A binder for this site has to cover exposed hydrophobic side chains on a patch of strands and loops while accommodating the polar and positively charged groups among them. The target is a T9SS type A sorting domain-containing protein from an unclassified Flavobacterium, possibly a single domain of it, and the binder is a helical minibinder of 65 residues. All structures and binding effects described here are computed, and none is measured.

Target sequence: KVCSLTVPGLAKEQTITKNIVDFKAVAYPNPFAENFKLDVNTSSEEVIKVSVYDMIGKQVEQRQINVSDVASFEVGSGYPSGVYNVIVTQGENTQTLRVIKR

Starting binder sequence: SMLVANFEFMMRSVVEDENADFEELFWIYEEFMKKARSEREKRRIYRIFKRFYPLFEEAVRRRQQ

Folding the sequences together gives this model.
Amino acid sequence: KVCSLTVPGLAKEQTITKNIVDFKAVAYPNPFAENFKLDVNTSSEEVIKVSVYDMIGKQVEQRQINVSDVASFEVGSGYPSGVYNVIVTQGENTQTLRVIKR
Amino acid sequence: SMLVANFEFMMRSVVEDENADFEELFWIYEEFMKKARSEREKRRIYRIFKRFYPLFEEAVRRRQQ
């Protein structure tokens, strides 16, 4: 939270300085009824690890996918209704997403 | 409690997410309240929610202007 105070004119205060790689993941649709997909924008070719956790921290999914295979990635079928954390990791880059199963 | 800790983690995540909106915020809150097993868990979830709500309001305001 405090890191969000880095604003114009202060050209420093990077939260991640080494190996700066454009890396952004989005899960859709959200909420989802059957399954959700990922859109990953990255300049790295390293494998993408996807882990999904339920509301009490139980891992319900774990996948490794190549960047070229992201377009065909889908999960969430059979998940009970609720909120899930989706942790998308590529090398040292990590992003946590939330998805809601209807 | 793991439920309460995960709720706080998700509230922090929502505040930092440029794509999150109030519908998502309230859906997450409601799902965690449904999952809570005790009045103590519900009170803790509520207290966390009240703490993060104004932070989320400010985050949304900053994104739009």

In the starting model, the binder's first helix runs past target M55, V83, N85, T96 and R98. Its second helix meets target P31, M55, G82, V83, R98 and I100, and binder D17, in the connecting loop, pairs with target R98.

## Design 1: positions 9, 16 and 24

The mutations are F to M at position 9, E to M at position 16 and E to K at position 24. Binder F9 rests on target N85 and T96, E16 has no lasting contact, and E24 forms a salt bridge with target R98. Following these mutations, the binder is predicted to bind far more weakly. No reliable pose emerges. A lysine facing an arginine may be repelled, but the mutations are not separated.

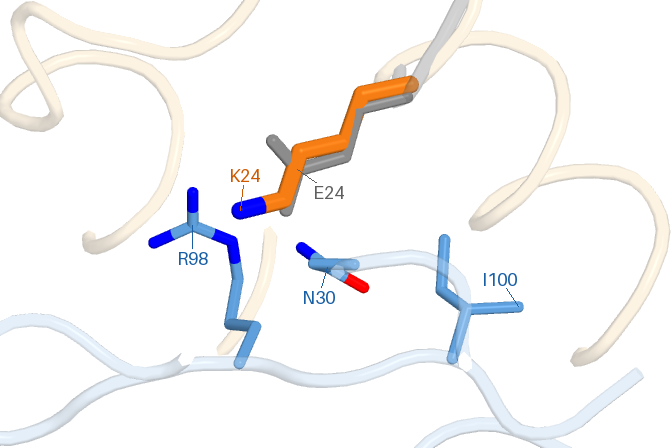
E to K at position 24, overlaid on the earlier pose near target R98 and I100, with the old side chain gray, the new one orange and target residues blue. Throughout, dashed lines are the polar contacts of just the one model drawn; the text goes by what most predictions agree on, which may be fewer bonds.

## Design 2: positions 6 and 31

This design has N to L at position 6 and E to N at position 31. Binder N6 touches target M55 and hydrogen-bonds to its backbone, while E31 lies against target M55, G82 and V83. Introducing the pair gives a large decline in predicted binding. The placement becomes uncertain, possibly because the shorter residue at 31 covers less surface, though either mutation could contribute.

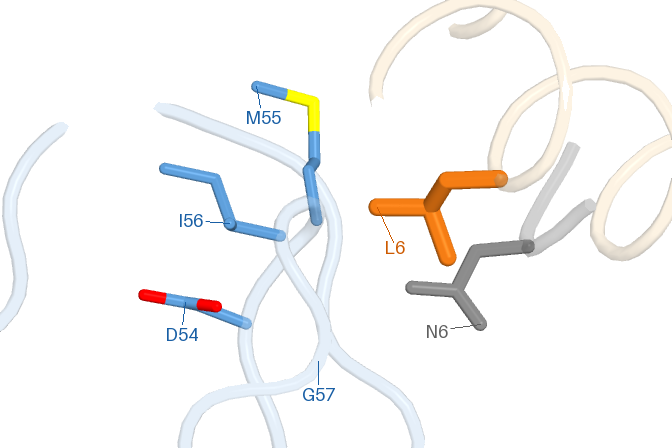
N to L at position 6, near target M55 and I56.

## Design 3: positions 2, 3 and 32

The mutations are M to I at position 2, L to A at position 3 and F to D at position 32. Binder M2 grazes target M55 and I56, and L3 and F32 both press against that methionine. Predicted affinity falls far below the starting design's. The complex cannot be modelled confidently. Removing hydrophobic cover from target M55 and placing a charge beside it is a plausible cause.

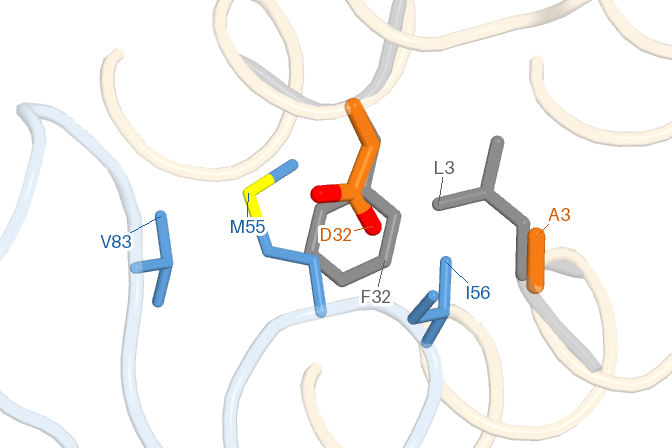
L to A at position 3 and F to D at position 32, overlaid on the earlier pose near target M55, I56 and V83.

## Design 4: position 10

The mutation is M to N at position 10, where the methionine contacts target V83 and N85. The modelled interaction gains strength, making this the best design so far. Binder N10 hydrogen-bonds to target N85, although D17 no longer packs against target R98. An amide probably suits the polar N85 better than a methionine does.

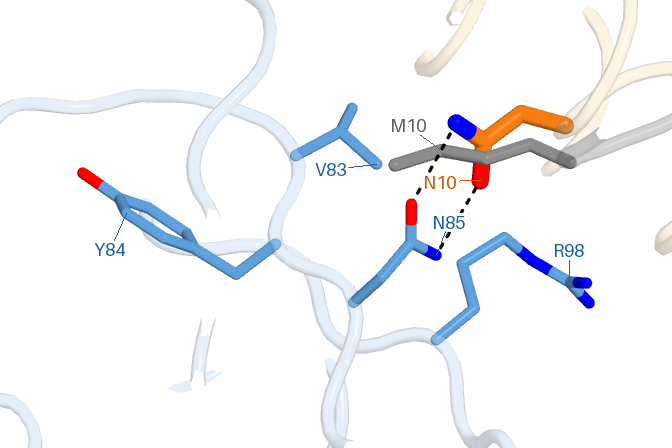
M to N at position 10, near target V83, N85 and R98.

## Design 5: positions 9 and 24

This design has F to A at position 9 and E to D at position 24. Binder F9 covers target N85 and T96, while E24 pairs with target R98 and now also touches I100. With these mutations, the binder is expected to bind more weakly than the best design so far. Neither shorter side chain keeps a stable contact here, so either loss could be responsible.

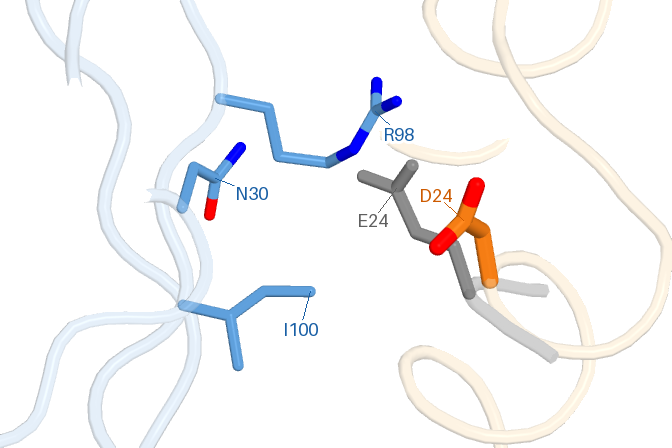
E to D at position 24, near target R98 and I100.

## Design 6: position 28

The mutation is I to W at position 28, whose isoleucine sits against target V83 and I100. Introducing it brings a steep decline in predicted binding. No dependable pose is found, suggesting that the indole is too bulky for this hydrophobic patch.

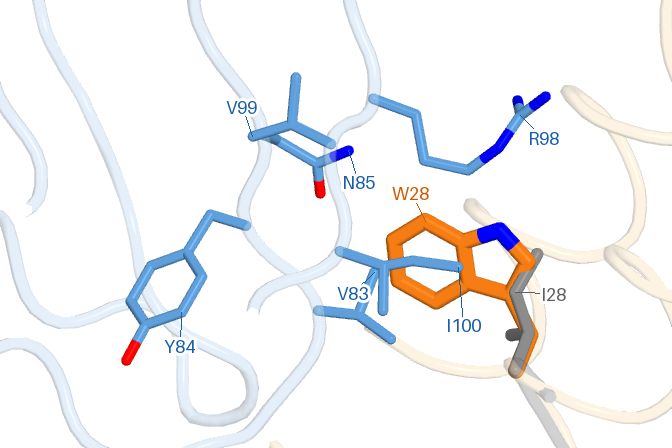
I to W at position 28, overlaid on the earlier pose near target V83, R98 and I100.

## Design 7: position 24

E to G at position 24 replaces the glutamate that engages target R98 and I100. Computed affinity is much lower than for the best design so far. Glycine holds no contact with the target. The likely costs are the lost salt bridge and packing, perhaps compounded by a less stable helix.

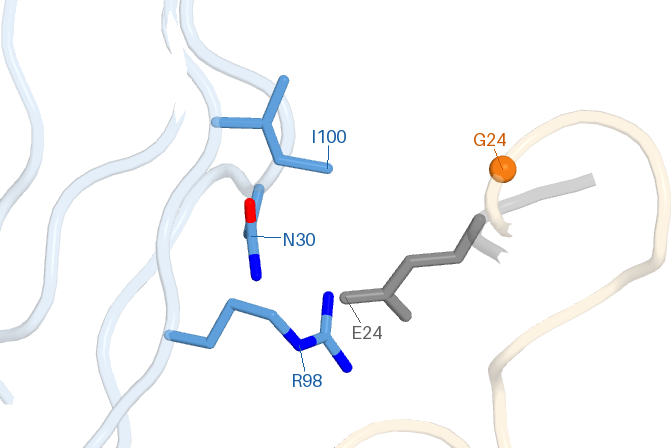
E to G at position 24, near target R98 and I100.

## Design 8: positions 10, 24 and 31

The mutations are N to Q at position 10, E to L at position 24 and E to Y at position 31. Binder N10 hydrogen-bonds to target N85, E24 meets target R98 and I100, and E31 lies on target G82 and V83. The predicted interaction loses much of its strength. The pose is unresolved. Leucine cannot form a salt bridge, but the larger residues at 10 and 31 may also interfere.

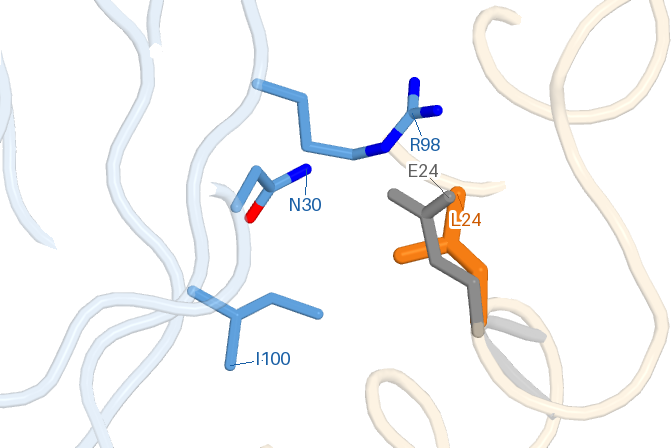
E to L at position 24, overlaid on the earlier pose near target R98 and I100.

## Design 9: positions 9, 10 and 13

This design combines F to L at position 9, N to I at position 10 and S to N at position 13. Binder F9 touches target N85 and T96, and N10 and S13 hydrogen-bond to target N85 and R98, respectively. Following these mutations, predicted binding is weaker. Binder L9 loses steady contact, I10 packs against target V83, and N13 retains a hydrogen bond to target R98. The lost contacts around target N85 may explain the decline.

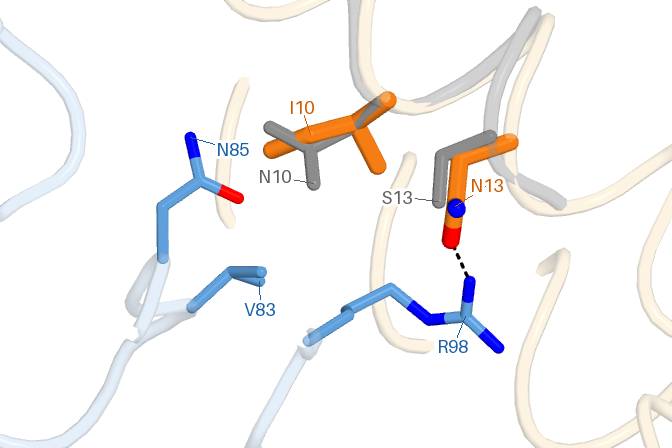
N to I at position 10 and S to N at position 13, near target V83, N85 and R98.

## Design 10: position 31

E to D at position 31 shortens a side chain resting on target G82 and V83. Introducing it causes a large drop in predicted binding. Binder D31 only skims target S81, G82 and V83. Binder K35 gains a hydrogen bond to the backbone of target S81, but N10 loses its bond to target N85. The charge is unchanged, so glutamate's length probably helps seat the binder.

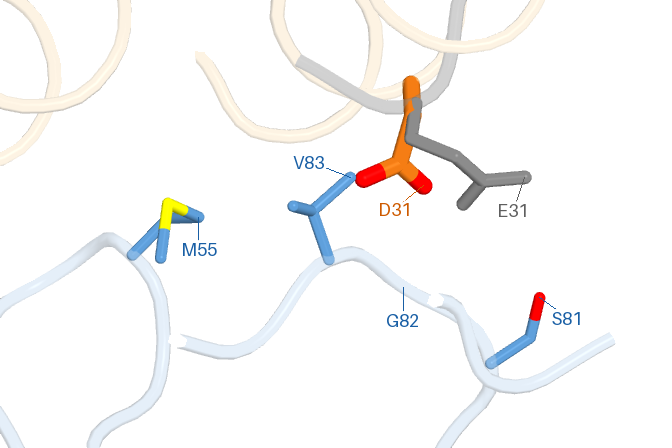
E to D at position 31, near target S81, G82 and V83.

## Design 11: position 24

The mutation is E to S at position 24, again replacing the partner of target R98 and I100. Predicted affinity declines from the best design so far. Serine makes no persistent contact, suggesting that a small neutral hydroxyl cannot substitute for an acid beside this basic surface.

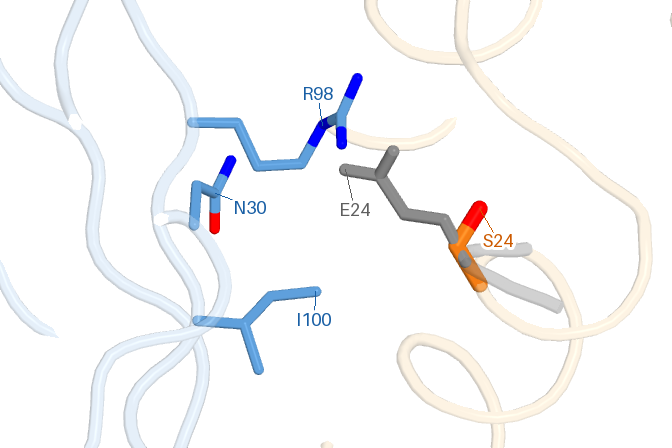
E to S at position 24, near target R98 and I100.

## Design 12: positions 20 and 31

This design has A to L at position 20 and E to D at position 31. Binder A20, in the loop, brushes target R98, and E31 contacts target G82 and V83. The modelled interaction becomes far weaker. No pose is well supported. The aspartate alone gives a large decline in design 10, so the leucine's effect is unclear.

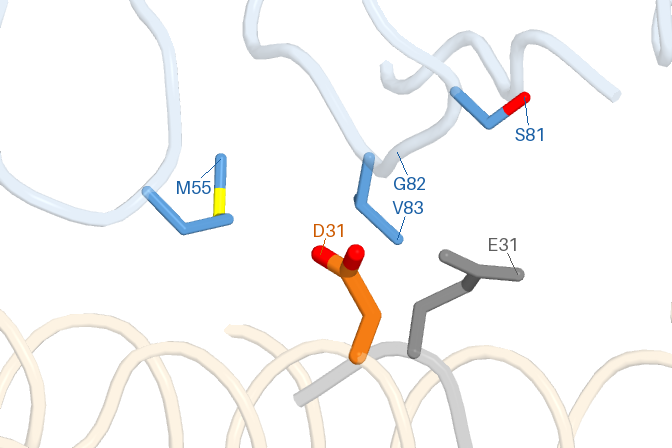
E to D at position 31, near target M55, G82 and V83.

## Design 13: position 17

D to E at position 17 lengthens the loop residue that forms a salt bridge with target R98. Following this mutation, the binder is predicted to bind more weakly. The salt bridge survives, but binder I28 loses contact with target V83. The longer side chain may shift the binder slightly to keep its charge pair.

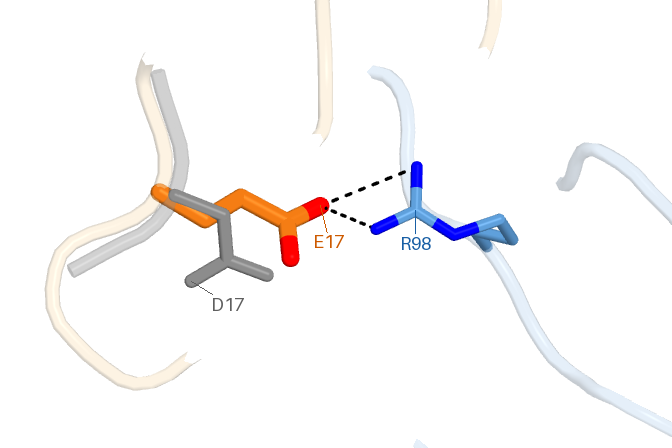
D to E at position 17, beside target R98.

## Design 14: positions 14 and 27

The mutations are V to T at position 14 and W to F at position 27. Binder V14 leans on target R98, and W27 at this stage lies against target I100 and R102. Introducing both improves predicted binding, and this becomes the best design so far. Binder T14 hydrogen-bonds to target R98, and F27 settles on target G82, V83 and I100. Binder N10 also gains contact with target R98, and E31 with target M55. The added hydroxyl and the smaller ring may both improve the fit, but neither is tested alone.

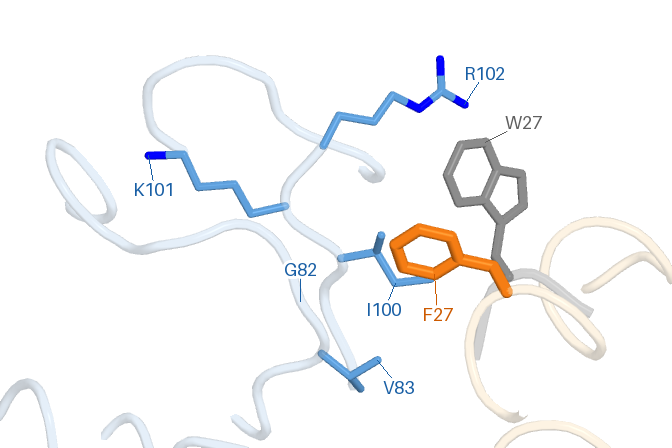
W to F at position 27, near target G82, V83, I100 and R102.

## Design 15: position 64

Q to S at position 64 alters a residue in the third helix with no regular target contact. Computed affinity is about the same, and the mutation is not kept. Serine also stays clear of the target, which probably explains the indifference.

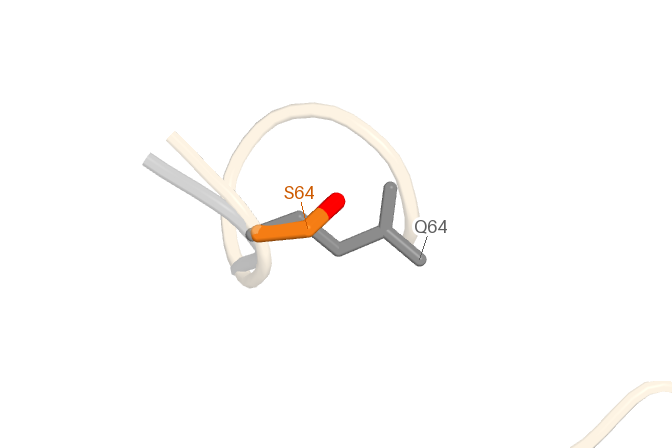
Q to S at position 64, with the old binder overlaid on the new pose and no target residue near enough to draw.

## Design 16: positions 3 and 6

This design has L to A at position 3 and N to G at position 6. Binder L3 packs against target M55, and N6 hydrogen-bonds to that residue's backbone. The predicted interaction weakens sharply. Binder A3 only grazes target M55 and I56, and G6 scarcely reaches target N85. Shrinking both residues probably uncovers the methionine's loop, and glycine may also loosen the helix.

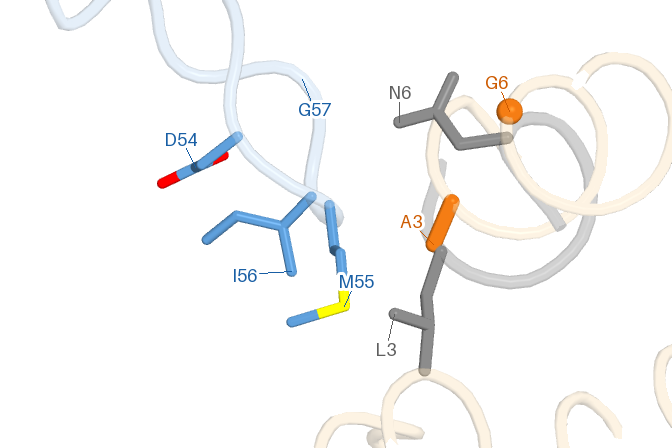
L to A at position 3 and N to G at position 6, near target M55 and I56.

## Design 17: positions 7, 23 and 24

The mutations are F to A at position 7, E to D at position 23 and E to D at position 24. Binder F7 has no stable target contact, E23 brushes target R102, and E24 engages target R98 and I100. Following these mutations, predicted binding is stronger, giving a new best design so far.

Binder A7 and D23 remain peripheral, while D24 keeps touching target I100 and switches its salt bridge to target R102. Binder N10 gains packing on target V83, and S13 and D17 on target R98. Spreading the acids across both arginines may help, although no mutation is isolated. The same aspartate makes no steady contact in design 5, so its role seems to depend on the surrounding sequence.

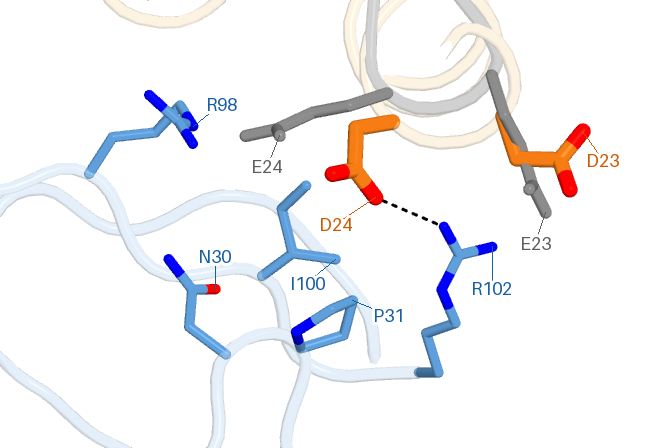
E to D at positions 23 and 24, near target R98, I100 and R102.

## Design 18: position 17

D to Y at position 17 replaces an aspartate that both packs against and pairs with target R98. Introducing it lowers predicted binding. Binder Y17 touches this arginine and hydrogen-bonds to its backbone, and I28 gains contact with it too. However, the salt bridge disappears, along with binder S13's hydrogen bonds and packing there. The ring probably disrupts a polar network that favors a short acid.

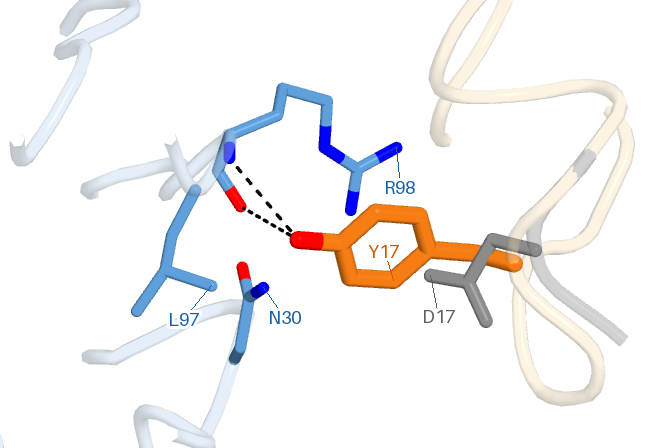
D to Y at position 17, near target L97 and R98.

## Design 19: position 6

The mutation is N to M at position 6, whose asparagine hydrogen-bonds to the backbone of target M55. Predicted affinity shows little departure from the best design so far, which is retained. Binder M6 packs against target M55 and G57, while L3 loses contact with target M55, and S13 loses its backbone hydrogen bond and packing with target R98. The new packing may roughly offset these losses.

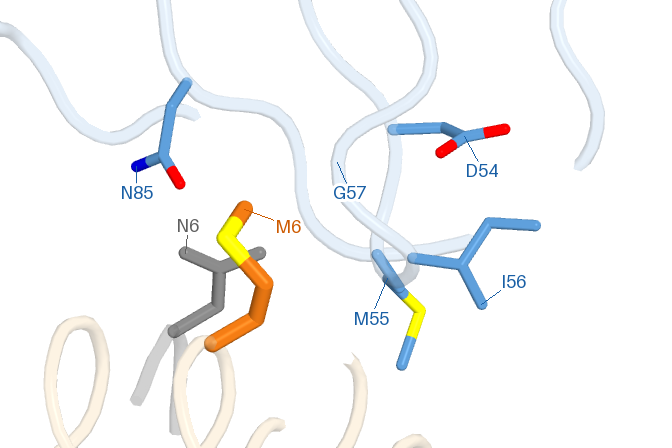
N to M at position 6, near target M55 and G57.

## What the predictions favor

The best design overall is design 17, with a confidently modelled interface and far stronger predicted binding than the start. It carries M to N at position 10, V to T at position 14, W to F at position 27, F to A at position 7, and E to D at positions 23 and 24.

Final binder sequence: SMLVANAEFNMRSTVEDENADFDDLFFIYEEFMKKARSEREKRRIYRIFKRFYPLFEEAVRRRQQ

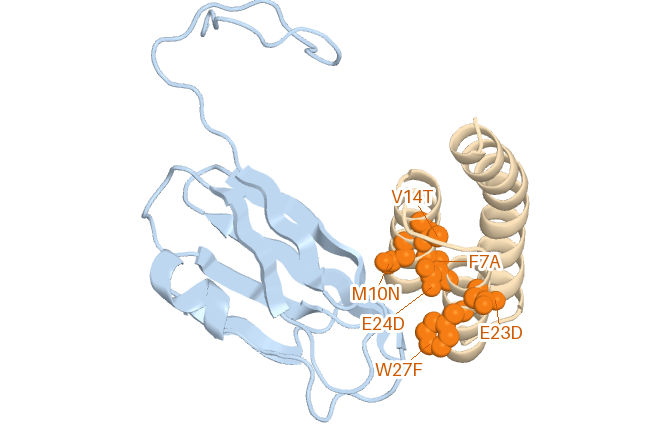
The final complex, with the target pale blue, the binder pale orange and side chains that differ from the start as orange spheres.

The predictions favor hydrophobic cover on the target's exposed nonpolar residues. Binder L3 and F32, assisted by K35, flank target M55, while F27 and I28 lie over target V83 and I100. Binder F9 covers target N85 and T96, though its contribution is never isolated. Position 31 prefers the reach of glutamate, and position 6 accepts either asparagine or methionine.

The polar side favors compact partners: asparagine at binder position 10 for target N85, serine at 13, threonine at 14 and aspartate at 17 for target R98, and an acid at 24 that can reach target R98 or R102. The models argue against removing that acid, enlarging positions 17 or 28, shortening position 31, or stripping the side chains around target M55.